# Sequence variants of a minibinder against 2'-5' RNA ligase

The target is 2'-5' RNA ligase from Actinomycetes.

Target sequence: MQPFEFKRADTSWPEGETLLHVYALCDLASHPALAALVRGARAALRDFPLSHVEDRWLHITIDQITDQVASAIGQDERDQLADALTEHLRDTDPFDLTVGSLLSSRFGVIADLHPDEPLIRLHEAVRATIRDVRGEAAVRYPWGVQHLTISYATQEADSDEAQRLLHRVRPGHAPLRVDAVHLVDVTADSTAKTITWAHLAAIPLGTPD

Starting binder sequence: MSEAEELLRRYGIEDPEEIEYQKRLLKEYLGMDPDDVTNEKLERFARNVKATGDLEAAIEAREILRYYQLKDGLVDAHQ

Folding the sequences together gives this model.
């Protein structure tokens, strides 16, 4: 492992600035097996140089708005984004994920997500909405692998040793319901290796019965 | 040492009997030579296991593939 660096697309996170992201969130109170998986990972790697993501800050990044910092995006446009996401995501049904296995990465610890197809469709729908509201420049960067970040590396560490310990964590996977995405104003602390946010809007998937 | 044995040892599978068991599973499920495992063959394995609809097998196959990819920086995970 190498120390994690927060980014806006392929560049450094702008100093003193926040960014707008779109997340799926993890309600651990309603997902006890996921809570056990996350806590098992933290316990297994307690001696590693990791910034563990706190329960309330666990997130799955669906997309990011990367053409401007959050302070340059006014409330009227934030409301337009939330409304456009609501309209577009009426056609996207809620779905279940399996979170796992736990993975030591180059820059920390993640959980993999299964199956891929619902997440890819959700990402594409959100990205299309951001493109329609802000233009192509907001979403020009390539999307990476879908994941849940468990921890950010703060120093160099042995990824092979970490993976051996993570492989023994039980449960090794857990269910998660995805029934909403959230527009958030994200703060990165590059020293503490933390992400936190102000919640802007909850956007439900599909049409409520 | 083959790529399969090196990968198994990275997961902490060092028991010779368990190594041979895991090599046999790779051969039986994929028709892969356990001494000639490549990233391309592992990706094909993960796709084929996923196509069966066996979720437990798909998770295990993807763990092996993703650890190799993420460790070497072949794919990126965003924050």
């Amino acid at each position: 492992m190498q120390p994690f660096e927060f980014k806006r697309a392929d560049t450094s996170w702008p100093e003193g600035e926040t960014l707008l992201h779109v997340y799926a969130l993890c309600d651990l109170a309603s997902h006890p097996a996921l809570a056990a998986l996350v806590r098992g990972a933290r316990a297994a790697l307690r001696d590693f140089p990791l910034s563990h993501v706190e329960d309330r800050w666990l997130h799955i990044t669906i997309d990011q708005i990367t053409d401007q910092v959050a302070s340059a995006i006014g409330q009227d446009e934030r409301d337009q984004l939330a409304d456009a996401l609501t309209e577009h995501l009426r056609d996207t049904d809620p779905f279940d994920l399996t979170v796992g296995s736990l993975l030591s990465s180059r820059f920390g610890v993640i959980a993999d997500l299964h199956p891929d197809e619902p997440l890819i469709r959700l990402h594409e729908a959100v990205r299309a909405t951001i493109r329609d509201v802000r233009g192509e420049a907001a979403v020009r960067y390539p999307w990476g692998v879908q994941h849940l970040t468990i921890s950010y590396a703060t120093q160099e560490a042995d990824s092979d040793e970490a993976q051996r310990l993570l492989h023994r964590v039980r449960p090794g996977h857990a269910p998660l319901r995805v029934d909403a995405v959230h527009l958030v104003d994200v703060t990165a602390d590059s020293t503490a290796k933390t992400i936190t946010w102000a919640h802007l809007a909850a956007i439900p998937l599909g049409t409520p019965d | 040492m083959s790529e399969a044995e090196e990968l198994l040892r990275r997961y902490g599978i060092e028991d010779p009997e368990e190594i041979e068991y895991q090599k046999r599973l790779l051969k039986e499920y994929l028709g892969m030579d356990p001494d000639d495992v490549t990233n391309e063959k592992l990706e094909r394995f993960a796709r084929n296991v996923k196509a069966t609809g066996d979720l437990e097998a798909a998770i295990e196959a993807r763990e092996i593939l993703r650890y190799y990819q993420l460790k070497d920086g072949l794919v990126d995970a965003h924050q």

All structures and binding effects described here are computed predictions, not measurements.

## 1. I59R and K71E

Both edits lie in helix 4 of the binder, where Ile59 rests against target His114 and His173, and Lys71 forms a salt bridge with target Asp160. Together they make predicted binding much weaker, and the starting design remains the parent sequence, the one on which further edits are made.

The variant cannot be placed reliably on the target. Arginine may fit poorly beside the histidines, and glutamate may repel Asp160, but the two effects cannot be separated.

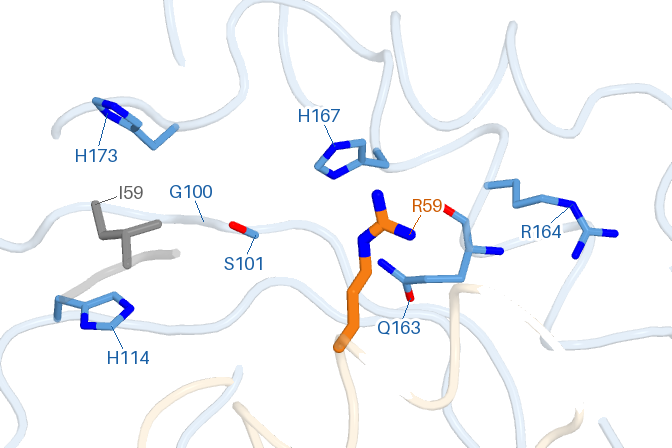
I59R is overlaid on the parent pose near target Ser101, His114 and His173, with the old side chain gray, the new one orange and target residues blue. Throughout, dashed lines are the polar contacts of just the one model drawn; a bond that most other predictions lack is treated as absent in the text.

## 2. L70W

Binder Leu70, in helix 4, nestles against target Leu103, Ser105 and Ile110 and shares a backbone hydrogen bond with target Arg106. With L70W, the binder is predicted to bind far worse, so leucine stays.

No dependable bound structure emerges. A plausible reading is that this largely hydrophobic site has room for leucine but not for an indole ring.

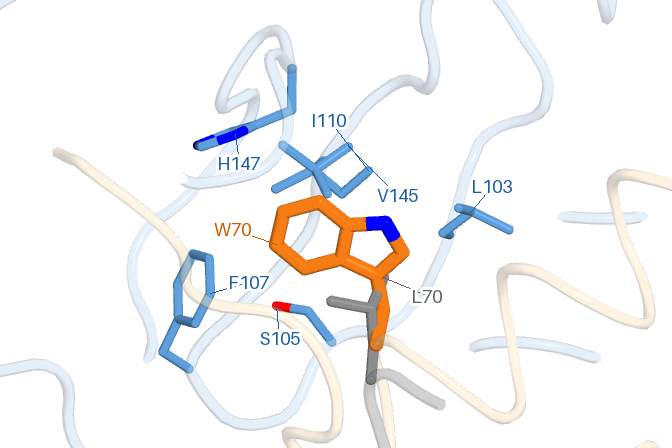
L70W is shown with target Leu103, Ser105 and Ile110.

## 3. Y67L

Binder Tyr67, in helix 4, contacts target Ser104, Asp160 and Gln163, and hydrogen-bonds to Asp160 and the neighboring Ser159 backbone. Under Y67L, modelled binding is essentially unaffected, and the parent sequence keeps tyrosine.

Leucine lies against target Leu103 and Gln163. The tyrosine's hydrogen bonds disappear, and binder Arg10 replaces Lys71 as the salt-bridge partner of target Asp160. The gains may roughly offset the losses.

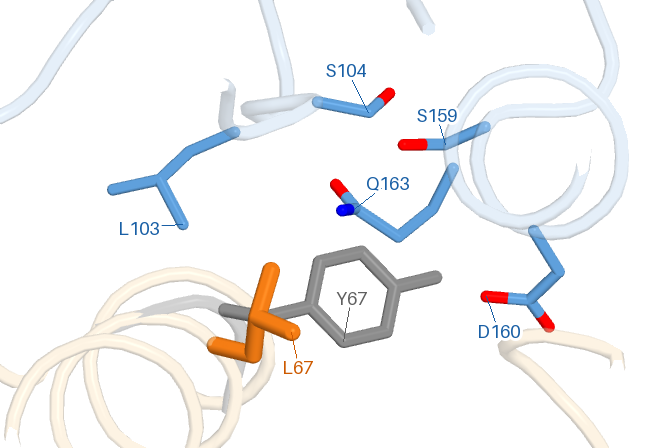
Y67L is shown with target Leu103, Asp160 and Gln163.

## 4. R62E

Binder Arg62, in helix 4, forms salt bridges with target Asp112 and Asp116, leans on target His114 and hydrogen-bonds to the target's Leu113 backbone. If the binder takes on R62E, its engagement with the target is expected to be impaired. The edit is dropped.

The variant's bound position is uncertain, but placing a carboxylate beside two aspartates probably turns attraction into repulsion.

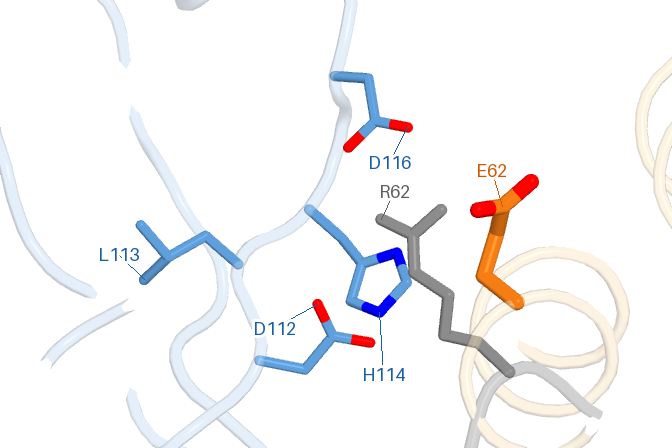
R62E is shown with target Asp112, Leu113, His114 and Asp116.

## 5. A77L

Ala77, in the binder's C-terminal tail, touches target His147. For predicted binding, A77L is about neutral, and the parent sequence is unchanged.

Leucine also reaches target Ile110 and Val145, but binder Leu70 loses its own contact with Ile110, and binder Tyr11 and Gln79 give up contacts too. The extra bulk seems to redistribute packing without improving it.

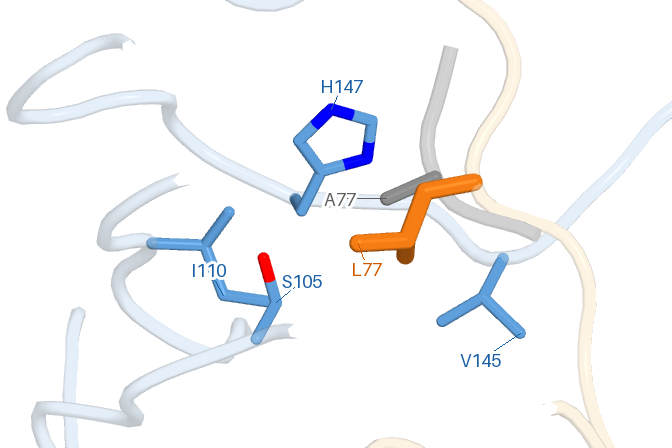
A77L is shown with target Ile110, Val145 and His147.

## 6. R62M

Methionine replaces binder Arg62, the partner of target Asp112 and Asp116, with a long, uncharged side chain. R62M makes computed binding much weaker and is not kept.

No bound arrangement is predicted with confidence. A flexible chain apparently cannot replace arginine's charge and hydrogen bonds, although the contacts do not explain why methionine fares worse than glutamate.

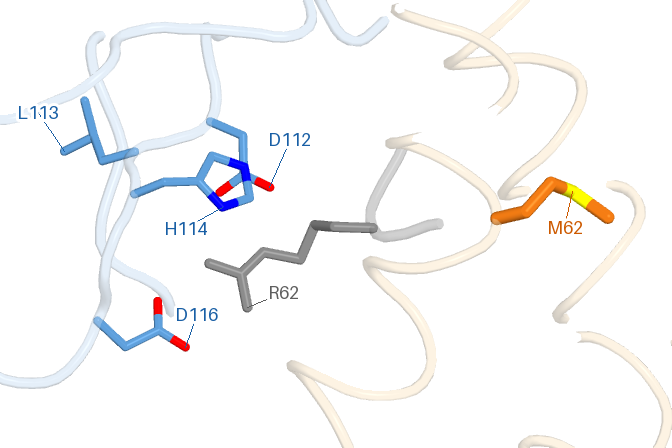
R62M is overlaid on the parent pose beside target Asp112, His114 and Asp116.

## 7. K71Q

This edit removes the charge of binder Lys71, which pairs with target Asp160. The binder is predicted to bind better with K71Q, and the variant becomes the parent sequence.

Glutamine hydrogen-bonds to target Ser159 and the backbone of target Ser104, while binder Gln79 gains contact with target Trp13. A neutral amide may suit this spot because it offers hydrogen bonds at a lower cost of shedding water than a charged amine does.

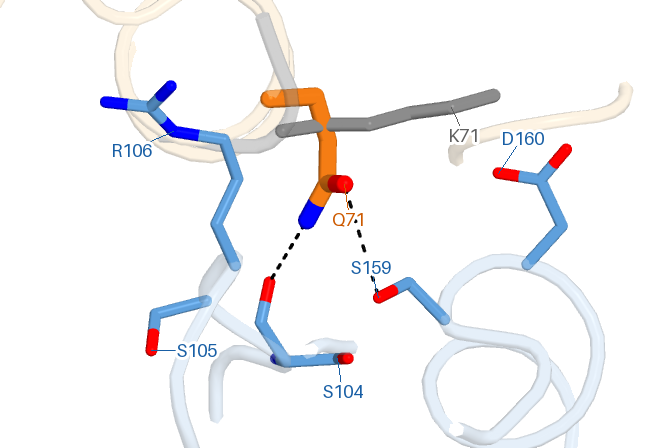
K71Q is shown with target Ser104, Ser159 and Asp160.

## 8. R9E

Binder Arg9, in helix 1, has no persistent contact with the target. Under R9E, predicted binding is about the same, and arginine is retained.

Glutamate finds no lasting partner either, so the position is probably too far from the target for its charge to matter much.

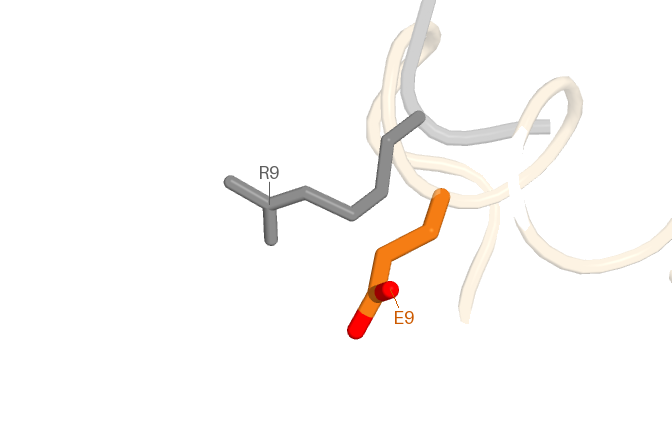
R9E is shown with no target residue near enough to draw.

## 9. E63G

Binder Glu63, in helix 4, sits against target Ser101 and hydrogen-bonds to both it and target Gln163. If the binder takes on E63G, its engagement is expected to be greatly enhanced. The edit joins K71Q in the parent sequence.

Glycine only grazes target Ser101 and Leu103, and binder Gln71 loses its bond to target Ser159. However, binder Tyr11 now hydrogen-bonds to target Ser101, and binder Gly12 and Glu60 to target His167. Glycine usually destabilizes a helix, but here removing a charged side chain may let the surrounding residues fit more closely.

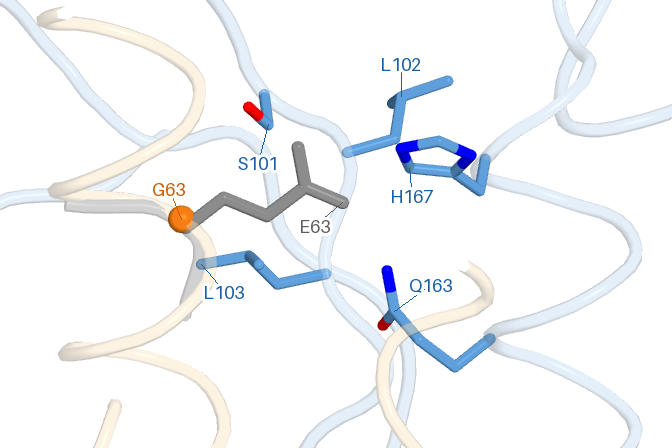
E63G is shown with target Ser101, Leu103, Gln163 and His167.

## 10. R62L

In the current parent sequence, binder Arg62 still bridges target Asp112 and Asp116 and contacts target Leu113 and His114. For modelled binding, R62L is strongly detrimental, so arginine stays.

Leucine keeps only the His114 contact. Elsewhere, target His167 gains packing from binder Ile13 but loses its bond to binder Gly12. As with methionine, a nonpolar side chain seems unable to satisfy the acidic patch.

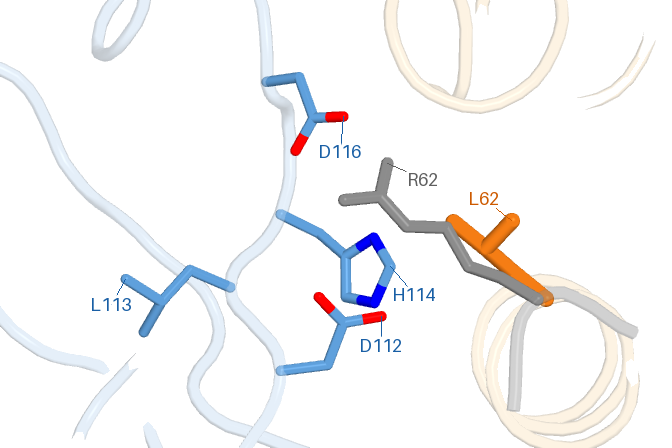
R62L is shown with target Asp112, His114 and Asp116.

## 11. I59H

Binder Ile59 now touches target Ser101, His114 and His173, with a backbone hydrogen bond to Ser101. I59H makes little difference to predicted binding and is not carried forward.

The new ring still meets both target histidines, though not Ser101. Binder Glu56 lets go of target His173, while binder Arg66 gains a salt bridge with target Asp116, perhaps an even exchange.

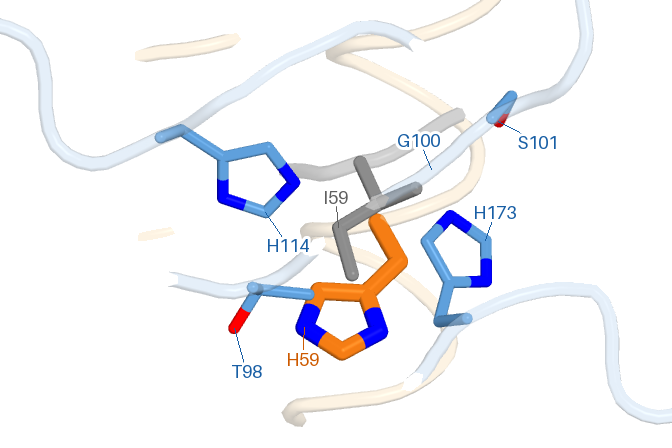
I59H is shown with target Ser101, His114 and His173.

## 12. Q71K

Binder Gln71 hydrogen-bonds to the backbone of target Ser104, and this edit restores lysine with Gly63 now present. With Q71K, the binder is predicted to bind far worse, and the parent sequence keeps glutamine.

The salt bridge to target Asp160 returns, but the Ser104 bond is lost, as are binder Tyr67's bond to target Ser159 and binder Gln79's contact with target Ile195. Together with variant 7, this suggests that the amide's hydrogen bonding is worth more here than a charge pair.

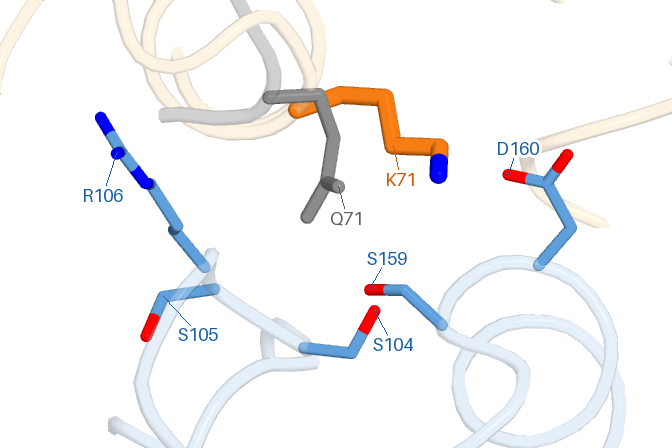
Q71K is shown with target Ser104, Ser159 and Asp160.

## 13. L30G and D76E

Binder Leu30, in helix 2, has no lasting target contact, and Asp76, in the binder's tail, only brushes target Phe107 and Val145. Under L30G and D76E, computed binding is much better, and both enter the parent sequence.

Glu76 forms a salt bridge with target Lys7, Gly30 remains without a partner, and binder Arg66 loses contact with target Val145. Glutamate's extra methylene may supply the reach to Lys7, but L30G could act through the binder's fold, so neither edit can be credited alone.

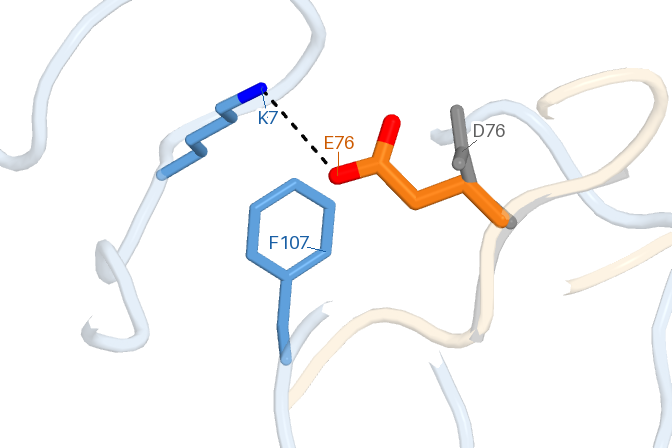
D76E is shown with target Lys7 and Phe107.

## 14. G12Y and R62H

Binder Gly12, in the loop after helix 1, hydrogen-bonds through its backbone to target His167, while binder Arg62 pairs with target Asp112 and Asp116. For predicted binding, G12Y with R62H is very harmful, and neither is kept.

Tyr12 lies against target Asp160, Arg164 and His167, but its binder neighbors Tyr11 and Glu14 lose contacts. His62 touches target His114 and hydrogen-bonds to both aspartates without forming salt bridges. Lost charge, a crowded loop or both could be responsible.

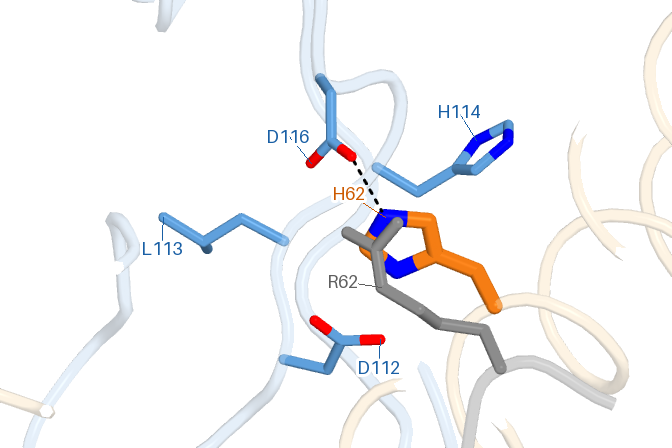
R62H is shown with target Asp112, His114 and Asp116.

## 15. E14D and Q79L

Binder loop residue Glu14 touches target Arg164 and pairs with target Arg168. The binder's terminal Gln79 lies among target Phe4, Phe6, Trp13, Tyr152 and Ile195, with hydrogen bonds to target Lys7 and His59. For modelled binding, E14D with Q79L is about neutral, and the parent sequence stands.

Asp14 preserves the salt bridge. Leu79 contacts target Phe6, His21 and Ile195, and its backbone bonds to target His59, Thr61 and Thr149. Both sites may be tolerant, or opposing effects may cancel.

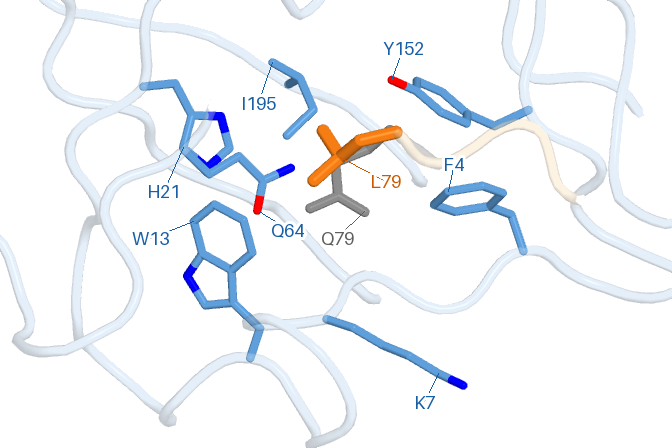
Q79L is shown with target Phe4, Trp13, His21 and Ile195.

## The resulting design and the target's preferences

The best design is variant 13, which carries L30G, E63G, K71Q and D76E and is predicted to bind far better than the start.

Final binder sequence: MSEAEELLRRYGIEDPEEIEYQKRLLKEYGGMDPDDVTNEKLERFARNVKATGDLEAAIEARGILRYYQLQDGLVEAHQ

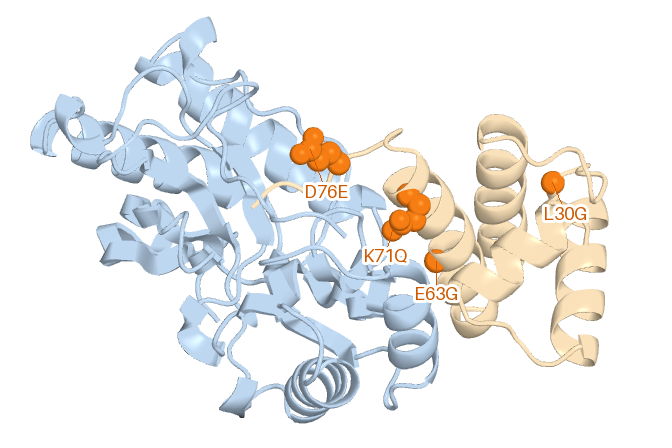
The final complex is shown with the target pale blue, the binder pale orange and side chains that differ from the start as orange spheres.

The predictions favor an interface built on binder helix 4. They call for arginine at position 62 facing target Asp112 and Asp116, glycine rather than glutamate at 63, leucine at 70 against target Leu103 and Ile110, and glutamine at 71 beside the target's Ser104 backbone.

Binder residues 10 to 14 add contacts along the target helix bearing Gln163 and His167, while the tail reaches target His147 and a cluster of aromatic residues. Glutamate at binder position 76, near target Lys7, is favored in combination with Gly30. Binder positions 9, 59, 67 and 77 each tolerate a substitution without clear gain, as do 14 and 79 together.

The predictions argue against acidic or nonpolar side chains at 62, tryptophan at 70 and lysine at 71, despite its salt bridge. They also disfavor the pairs I59R with K71E and G12Y with R62H.